Scientist: What surface does this nanobody cover on its target, an HTH LytTR-type domain-containing protein from Lactobacillales?

The target sequence is: MKINYLWDTNYAKNEIRVQLHPSNQNLKINITSKQQLEVIDPKNQRHLNLDHQQILLIEAMDNLSKIYTIDNRIYYVRGRLKDLEYLAGEKIFRINNSLILNLNEVQSFKSGKYARLEVQTNDDQIFVVSRHYAKQIREIL

The starting binder is: QLQLVESGGGLVQAGGSMRLSCAASRNIGYYSVGWHRQAPGKQRELVAKINFDEIDYADSVKGRFTISRDNTKNTVYLQMNSLKVEDTAVYYCAAWGIQSEREYWGQGTQVTVSS

This is the structural model for those sequences.
């Protein structure tokens, strides 16, 4: 089953729209707010559940994604960034080909060259939001 | 905004030792931190670099210099042993983030090695 997430500021903050083909009108849909992600601690290879709110950014690797937390810990999760795009529901949004960023950690932003967006995080790092994502992210910020 | 302050420089005899400190105004756990130096009339060169995965040294200082990090003090150190006159330079601390979109630099500290 294919699921697409579309962000639209015309919806109320407590509103979800589910759009289905009529052949699926008997489909049971369970909507849950996931707040944790299963991750692997590289120090001991143990699996644990990480609170989504602890994520600062997620960096693309080959078969894994590298998670940096707000409190300076590193974890790994299986899958590519596209498999993690559901986190956008908590403003943890893809910003370019290599990164997903927790937009709640952005302290300031400005226009960049070529329709890109420059964001500064609370720890003073600077990231560039590519043209593809910049318009939507500016509306969220 | 992240600020870096170097300390520990000064005058030392050849063969001696010195430790430089780079104090950060906040936690720099995800930053790469490097020591660079610039001798009179020469270009600035990277001396040592540390991040959470690896440490690198310039060939000219391997075995003599050691970079280390104390995350509880937000400080990066450069221990310099067996100093030579050619190590005389202004030493700069620099930090850059995961995508290196902005570099932060200290003002530098003078190290003078006398023969």
């Amino acid at each position: 089953m294919k699921i697409n997430y579309l962000w639209d500021t015309n919806y109320a903050k407590n509103e979800i729209r589910v759009q289905l083909h009529p052949s699926n009108q008997n489909l049971k849909i369970n909507i849950t707010s996931k707040q944790q992600l299963e991750v692997i601690d590289p120090k001991n290879q143990r699996h644990l559940n990480l609170d989504h709110q602890q994520i600062l950014l997620i960096e693309a690797m080959d078969n894994l994604s590298k998670i940096y937390t707000i409190d300076n810990r590193i974890y790994y999760v299986r899958g590519r960034l596209k498999d993690l795009e559901y986190l956008a529901g908590e403003k943890i949004f893809r910003i370019n080909n290599s990164l997903i960023l927790n937009l709640n950690e952005v302290q300031s932003f400005k226009s960049g060259k070529y329709a890109r967006l420059e964001v500064q995080t609370n720890d003073d790092q600077i990231f560039v939001v590519s043209r593809h994502y910049a318009k939507q992210i500016r509306e969220i910020l | 905004q992240l600020q870096l302050v170097e300390s520990g420089g000064g005058l030392v005899q050849a063969g001696g030792s010195m430790r430089l400190s780079c104090a950060a105004s906040r936690n720099i756990g995800y930053y790469s931190v490097g020591w660079h130096r610039q001798a009179p009339g020469k270009q600035r060169e990277l001396v040592a670099k540390i991040n959470f995965d690896e440490i690198d040294y310039a060939d000219s200082v391997k075995g003599r210099f050691t970079i280390s990090r104390d995350n509880t003090k937000n400080t990066v150190y450069l221990q310099m042993n067996s100093l030579k006159v050619e190590d005389t330079a202004v030493y700069y601390c620099a930090a850059w983030g995961i995508q290196s979109e902005r570099e932060y630099w200290g003002q530098g500290t003078q190290v003078t090695v006398s023969s």

Colleague: It covers mostly strands, with a few loop residues, where hydrophobic side chains lie among polar and charged ones. All structures and outcomes here are computed predictions, unconfirmed by experiment. Numbering runs sequentially along each chain, without an antibody scheme.

Scientist: Call the best design so far the template. What about Y30V with Q99W? In CDR1, Tyr30 touches target Leu56, Tyr68 and Ile74 and hydrogen-bonds to nearby backbone; in CDR3, Gln99 meets target Ser98, Leu99 and Phe127.

Colleague: The pair is expected to reduce affinity greatly, so the template stays. No reliable pose emerges. Valine may be too small or tryptophan too bulky, but their effects are inseparable.

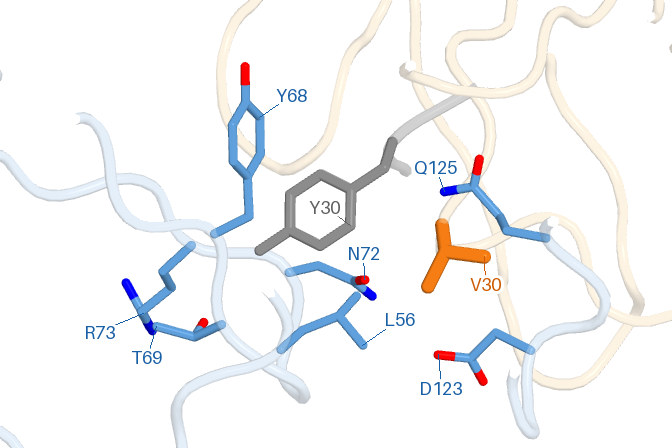
Y30V near target Leu56, Tyr68 and Asn72, with the old side chain gray, the new orange and target residues blue. Only one of the repeated predictions is pictured each time, with dashes for its possible hydrogen bonds; the text follows the consensus of the predictions, so the two can differ.

Scientist: And R26K, Y30I and I98V? CDR1's Arg26 forms a salt bridge with target Asp124, while CDR3's Ile98 rests against target Leu57 and Tyr68.

Colleague: These are predicted to be tolerated, with little change, and are not adopted. Lys26 keeps the bridge, Ile30 touches target Tyr68, Asn72 and Gln125, and Val98 retains its neighbors. Preserving charge and hydrophobic character probably suffices.

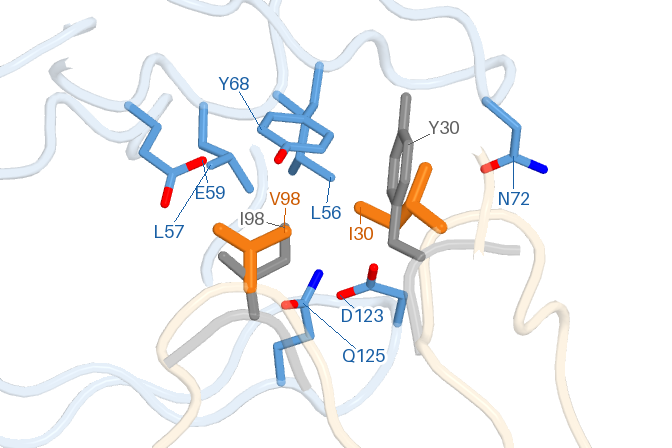
Y30I and I98V among target Leu57, Tyr68, Asn72 and Gln125.

Scientist: How do F52Y and D53R fare in CDR2? Phe52 lies against target Lys66, Tyr68 and Ile74, and Asp53 pairs with that lysine.

Colleague: This variant is expected to reduce affinity and is set aside. Its placement is uncertain, though arginine might repel the lysine that aspartate attracts. The added hydroxyl could also contribute.

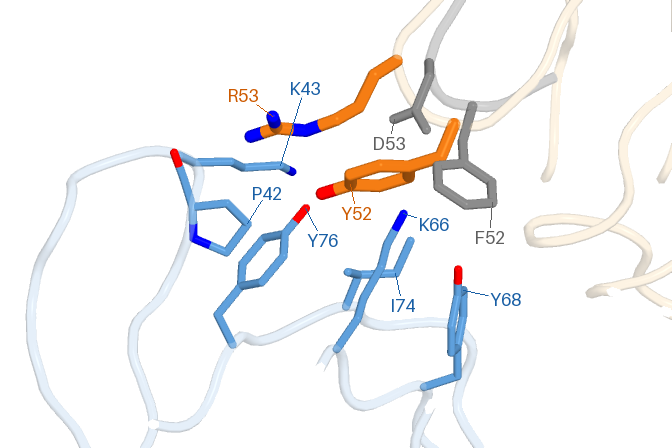
F52Y and D53R near target Lys66, Tyr68 and Ile74.

Scientist: What of Y31W with E101L? CDR1's Tyr31 hydrogen-bonds to the target backbone from Asp123 to Gln125; CDR3's Glu101 touches target Ile126 and Val128.

Colleague: Together they are predicted to be advantageous, and both enter the template. Trp31 leans on target Gln125. Leu101 contacts target Glu118, Ile126 and Val128, adding a backbone hydrogen bond with Ile126. Leucine plausibly suits that partly hydrophobic patch better, although either substitution could be responsible.

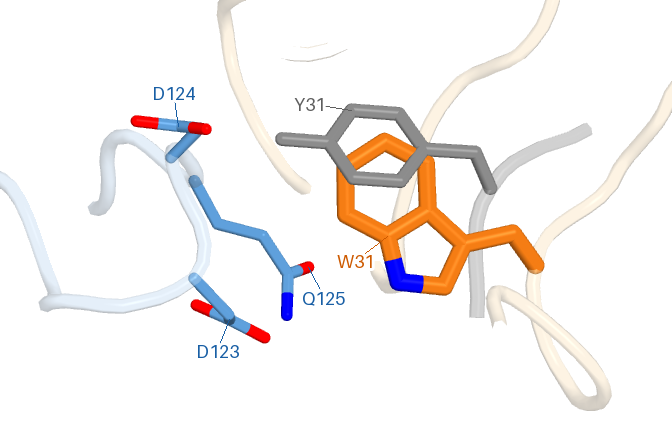
Y31W beside target Asp123, Asp124 and Gln125.

Scientist: And G29K? Gly29 in CDR1 only grazes target Asn72.

Colleague: It is expected to enhance affinity and is carried forward. The binder shifts, and Lys29 lies against target Asn72, hydrogen-bonding to it and to the backbone of target Ile70. Binder Tyr30 also reaches Ile70. The longer side chain may help anchor this edge.

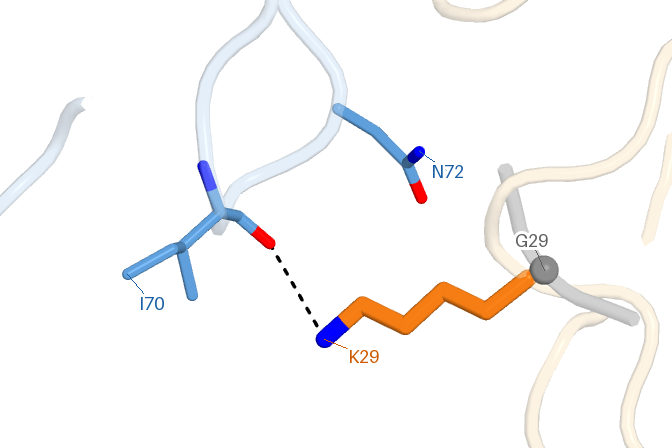
G29K near target Ile70 and Asn72, with the old binder overlaid on the new pose.

Scientist: What does Q99K do? Binder Gln99 now rests on target Leu99.

Colleague: That substitution is predicted to be severely damaging, so glutamine stays. The pose moves, Lys99 finds no lasting partner, and binder Lys29 and Asn71 lose contacts with target Asn72. A charge may be unwelcome beside this hydrophobic spot.

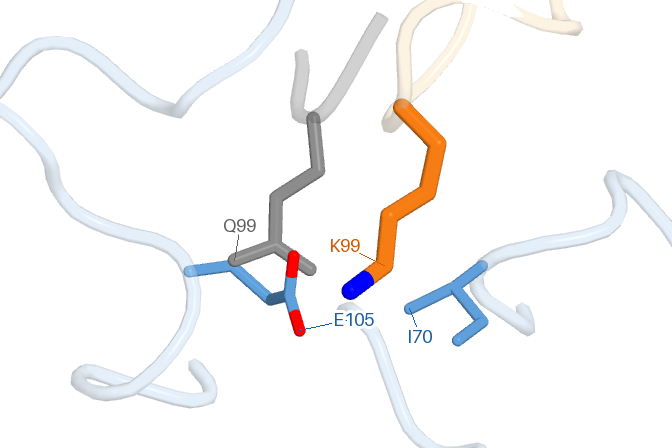
Q99K with target Ile70 and Glu105, the old binder overlaid on the new pose.

Scientist: And Q99S, replacing the same glutamine?

Colleague: Serine is predicted to be tolerated, with no clear gain, leaving the template unchanged. It touches target Phe127 instead of Leu99, suggesting that a small neutral residue can also fit.

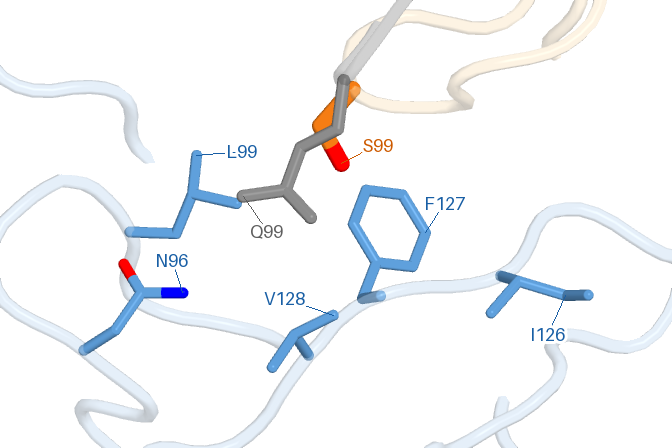
Q99S near target Leu99 and Phe127.

Scientist: Consider N27H, Y30F and D53L. CDR1's Asn27 touches target Asp123, binder Tyr30 hydrogen-bonds to target Ile70's backbone, and binder Asp53 now pairs with target Lys43.

Colleague: The combination is expected to reduce affinity sharply and is dropped. The model cannot place it confidently. Losing the hydroxyl and carboxylate might remove polar anchors, but no single substitution can be blamed.

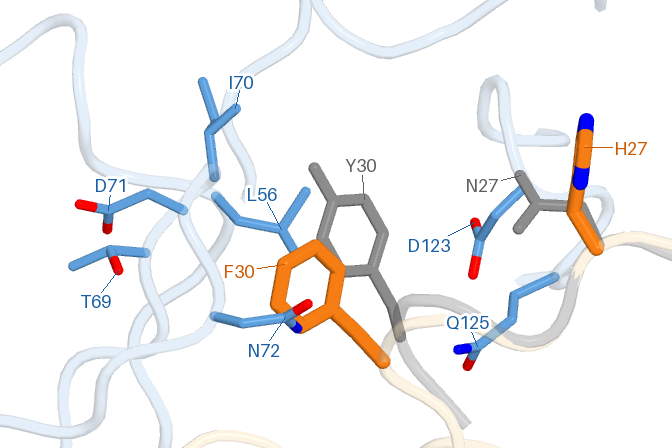
Y30F and N27H near target Ile70 and Asp123, overlaid on the earlier pose.

Scientist: What about E54F with I98K? CDR2's Glu54 forms a salt bridge with target Lys66, and binder Ile98 still touches target Leu57 and Tyr68.

Colleague: They are predicted to be highly damaging, and neither is kept. Without a dependable pose, I can only suggest two costs: a lost charge pair, and a new charge against hydrophobic surface.

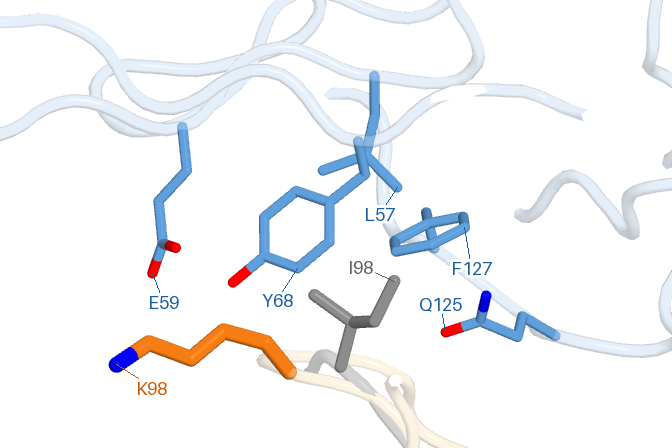
I98K among target Leu57, Tyr68 and Phe127.

Scientist: And F52E, G97E and I98L? Binder Phe52 contacts target Leu56, Tyr68, Asn72 and Ile74; CDR3's Gly97, beside Ile98, just brushes target Gln125.

Colleague: This variant is expected to reduce affinity greatly, so the template holds. Its binding geometry is unresolved. Glutamate seems a poor replacement for a ring on a largely nonpolar patch, though the other substitutions may matter too.

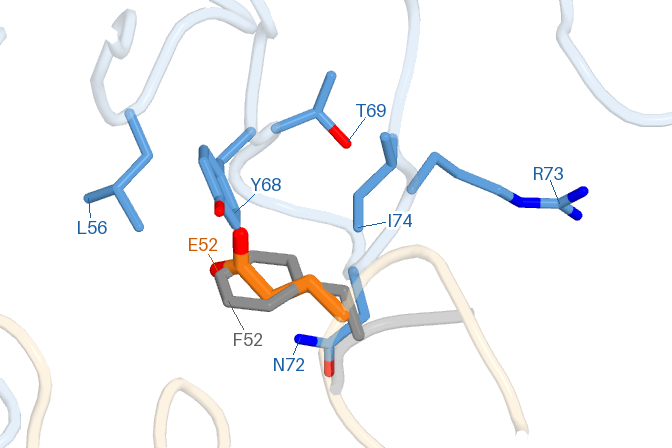
F52E near target Leu56, Tyr68 and Ile74, overlaid on the earlier pose.

Scientist: How about N51F, Q99S and R102Q? CDR2's Asn51 scarcely reaches target Lys66, Tyr68 and Ile74, binder Gln99 touches target Leu99, and CDR3's Arg102 now lacks a consistent partner.

Colleague: The trio is predicted to be advantageous and joins the template. Phe51 settles against target Tyr68. Ser99 touches target Phe127 and hydrogen-bonds to target Ile126's backbone, while Gln102 bonds to the target backbone at Asp124 and Ile126. Since Q99S alone changes little, the gain probably involves the other substitutions or their combination with it.

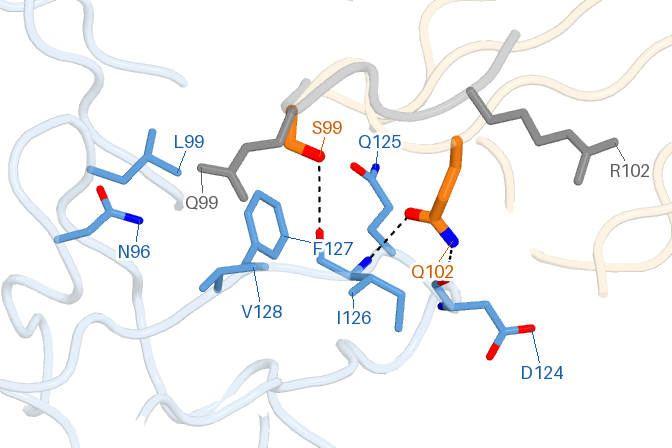
Q99S and R102Q beside target Asp124, Ile126 and Phe127.

Scientist: What happens with W31T and F52S? Binder Trp31 hydrogen-bonds to target Asp123 and leans on Gln125; binder Phe52 covers the patch around target Tyr68.

Colleague: The pair is predicted to be strongly damaging and is discarded. No convincing arrangement appears. Removing both rings probably sacrifices packing, though their shares are unknown.

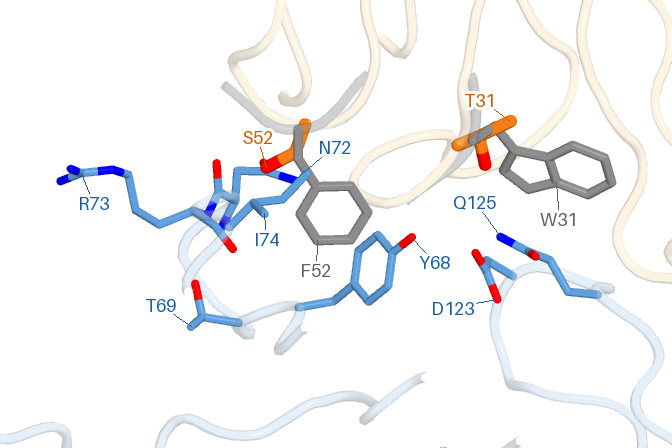
F52S and W31T near target Tyr68, Ile74 and Gln125, overlaid on the earlier pose.

Scientist: And G97T alone, where the binder's glycine hardly meets target Gln125?

Colleague: It is expected to reduce affinity steeply, so glycine remains. There is no trustworthy pose, and the sparse contact explains little. The loop may need glycine's flexibility or small size, which would also fit the variant containing G97E.

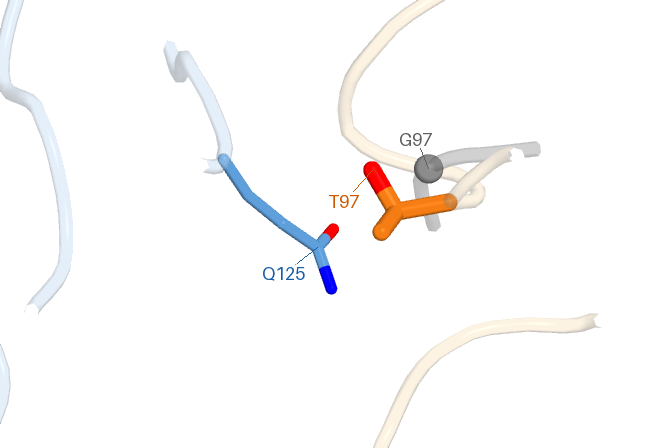
G97T beside target Gln125, overlaid on the earlier pose.

Scientist: What about S32I in CDR1 with S100G in CDR3? Neither serine consistently touches the target.

Colleague: This pair is expected to enhance affinity, and the template takes both. Neither new residue makes a stable target contact, and binder Asn27 and Asp53 lose some, so contacts do not explain the gain. Altered loop shape is one possibility.

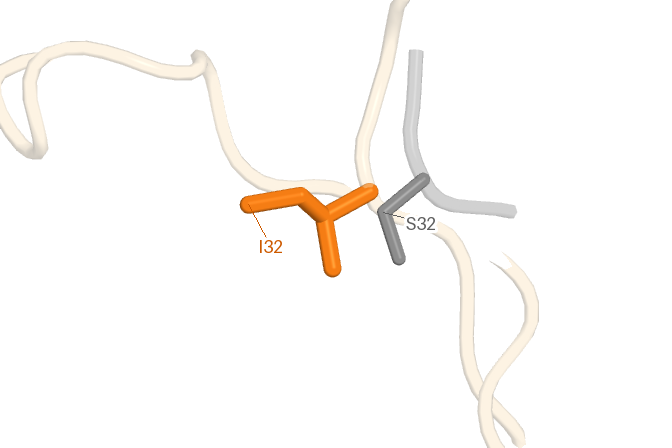
S32I, with no target residue close enough to draw.

Scientist: And W31Q? Binder Trp31 still engages target Asp123 and Gln125.

Colleague: Glutamine is predicted to be very damaging, so tryptophan stays. The variant has no well-defined pose. Because tyrosine and tryptophan both support an interface, while variants with glutamine or threonine lose it, a broad aromatic surface probably matters here.

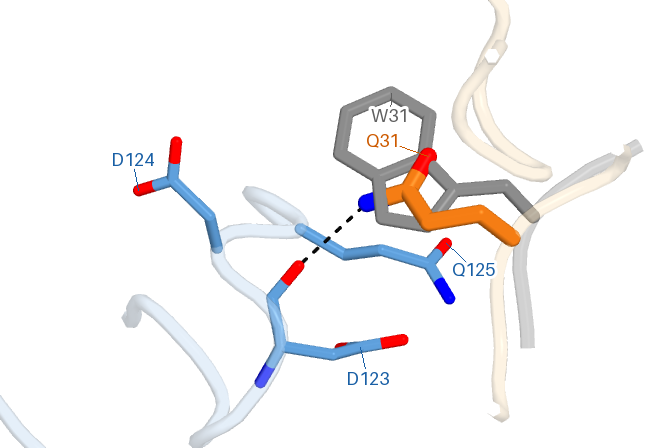
W31Q beside target Asp123, Asp124 and Gln125.

Scientist: Which design comes out best overall?

Colleague: The one carrying G29K, Y31W, S32I, N51F, Q99S, S100G, E101L and R102Q. Together these are expected to enhance affinity greatly over the start, and the interface is confidently predicted.

Its sequence is: QLQLVESGGGLVQAGGSMRLSCAASRNIKYWIVGWHRQAPGKQRELVAKIFFDEIDYADSVKGRFTISRDNTKNTVYLQMNSLKVEDTAVYYCAAWGISGLQEYWGQGTQVTVSS

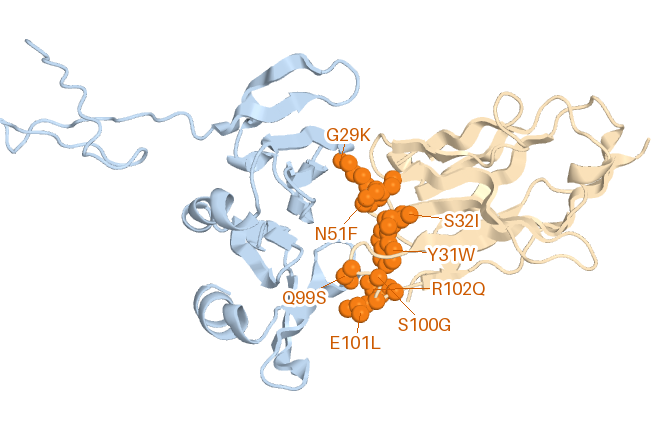
The whole final complex, target pale blue and binder pale orange, with side chains that differ from the start as orange spheres.

Scientist: So what does this target want from a binder?

Colleague: The predictions favor aromatic packing surrounded by polar anchors. Binder Tyr30, Phe51 and Phe52 cover the patch formed by target Leu56, Tyr68, Ile70 and Ile74, while binder Trp31 lies on target Gln125. Binder Lys29 supplies reach toward target Ile70 and Asn72. Charges match around the rim: binder Arg26 with target Asp124, binder Asp53 with target Lys43 and Arg73, and binder Glu54 with target Lys66.

In CDR3, they favor aliphatic residues at 98 and 101, against target Leu57 and Ile126, and neutral polar residues at 99 and 102 that hydrogen-bond to the target's strand backbone. They argue against lysine at binder position 99, replacing Gly97, or losing the ring at 31. Removing the binder's Phe52 or its CDR2 acids also looks unfavorable, although that evidence comes only from combined substitutions.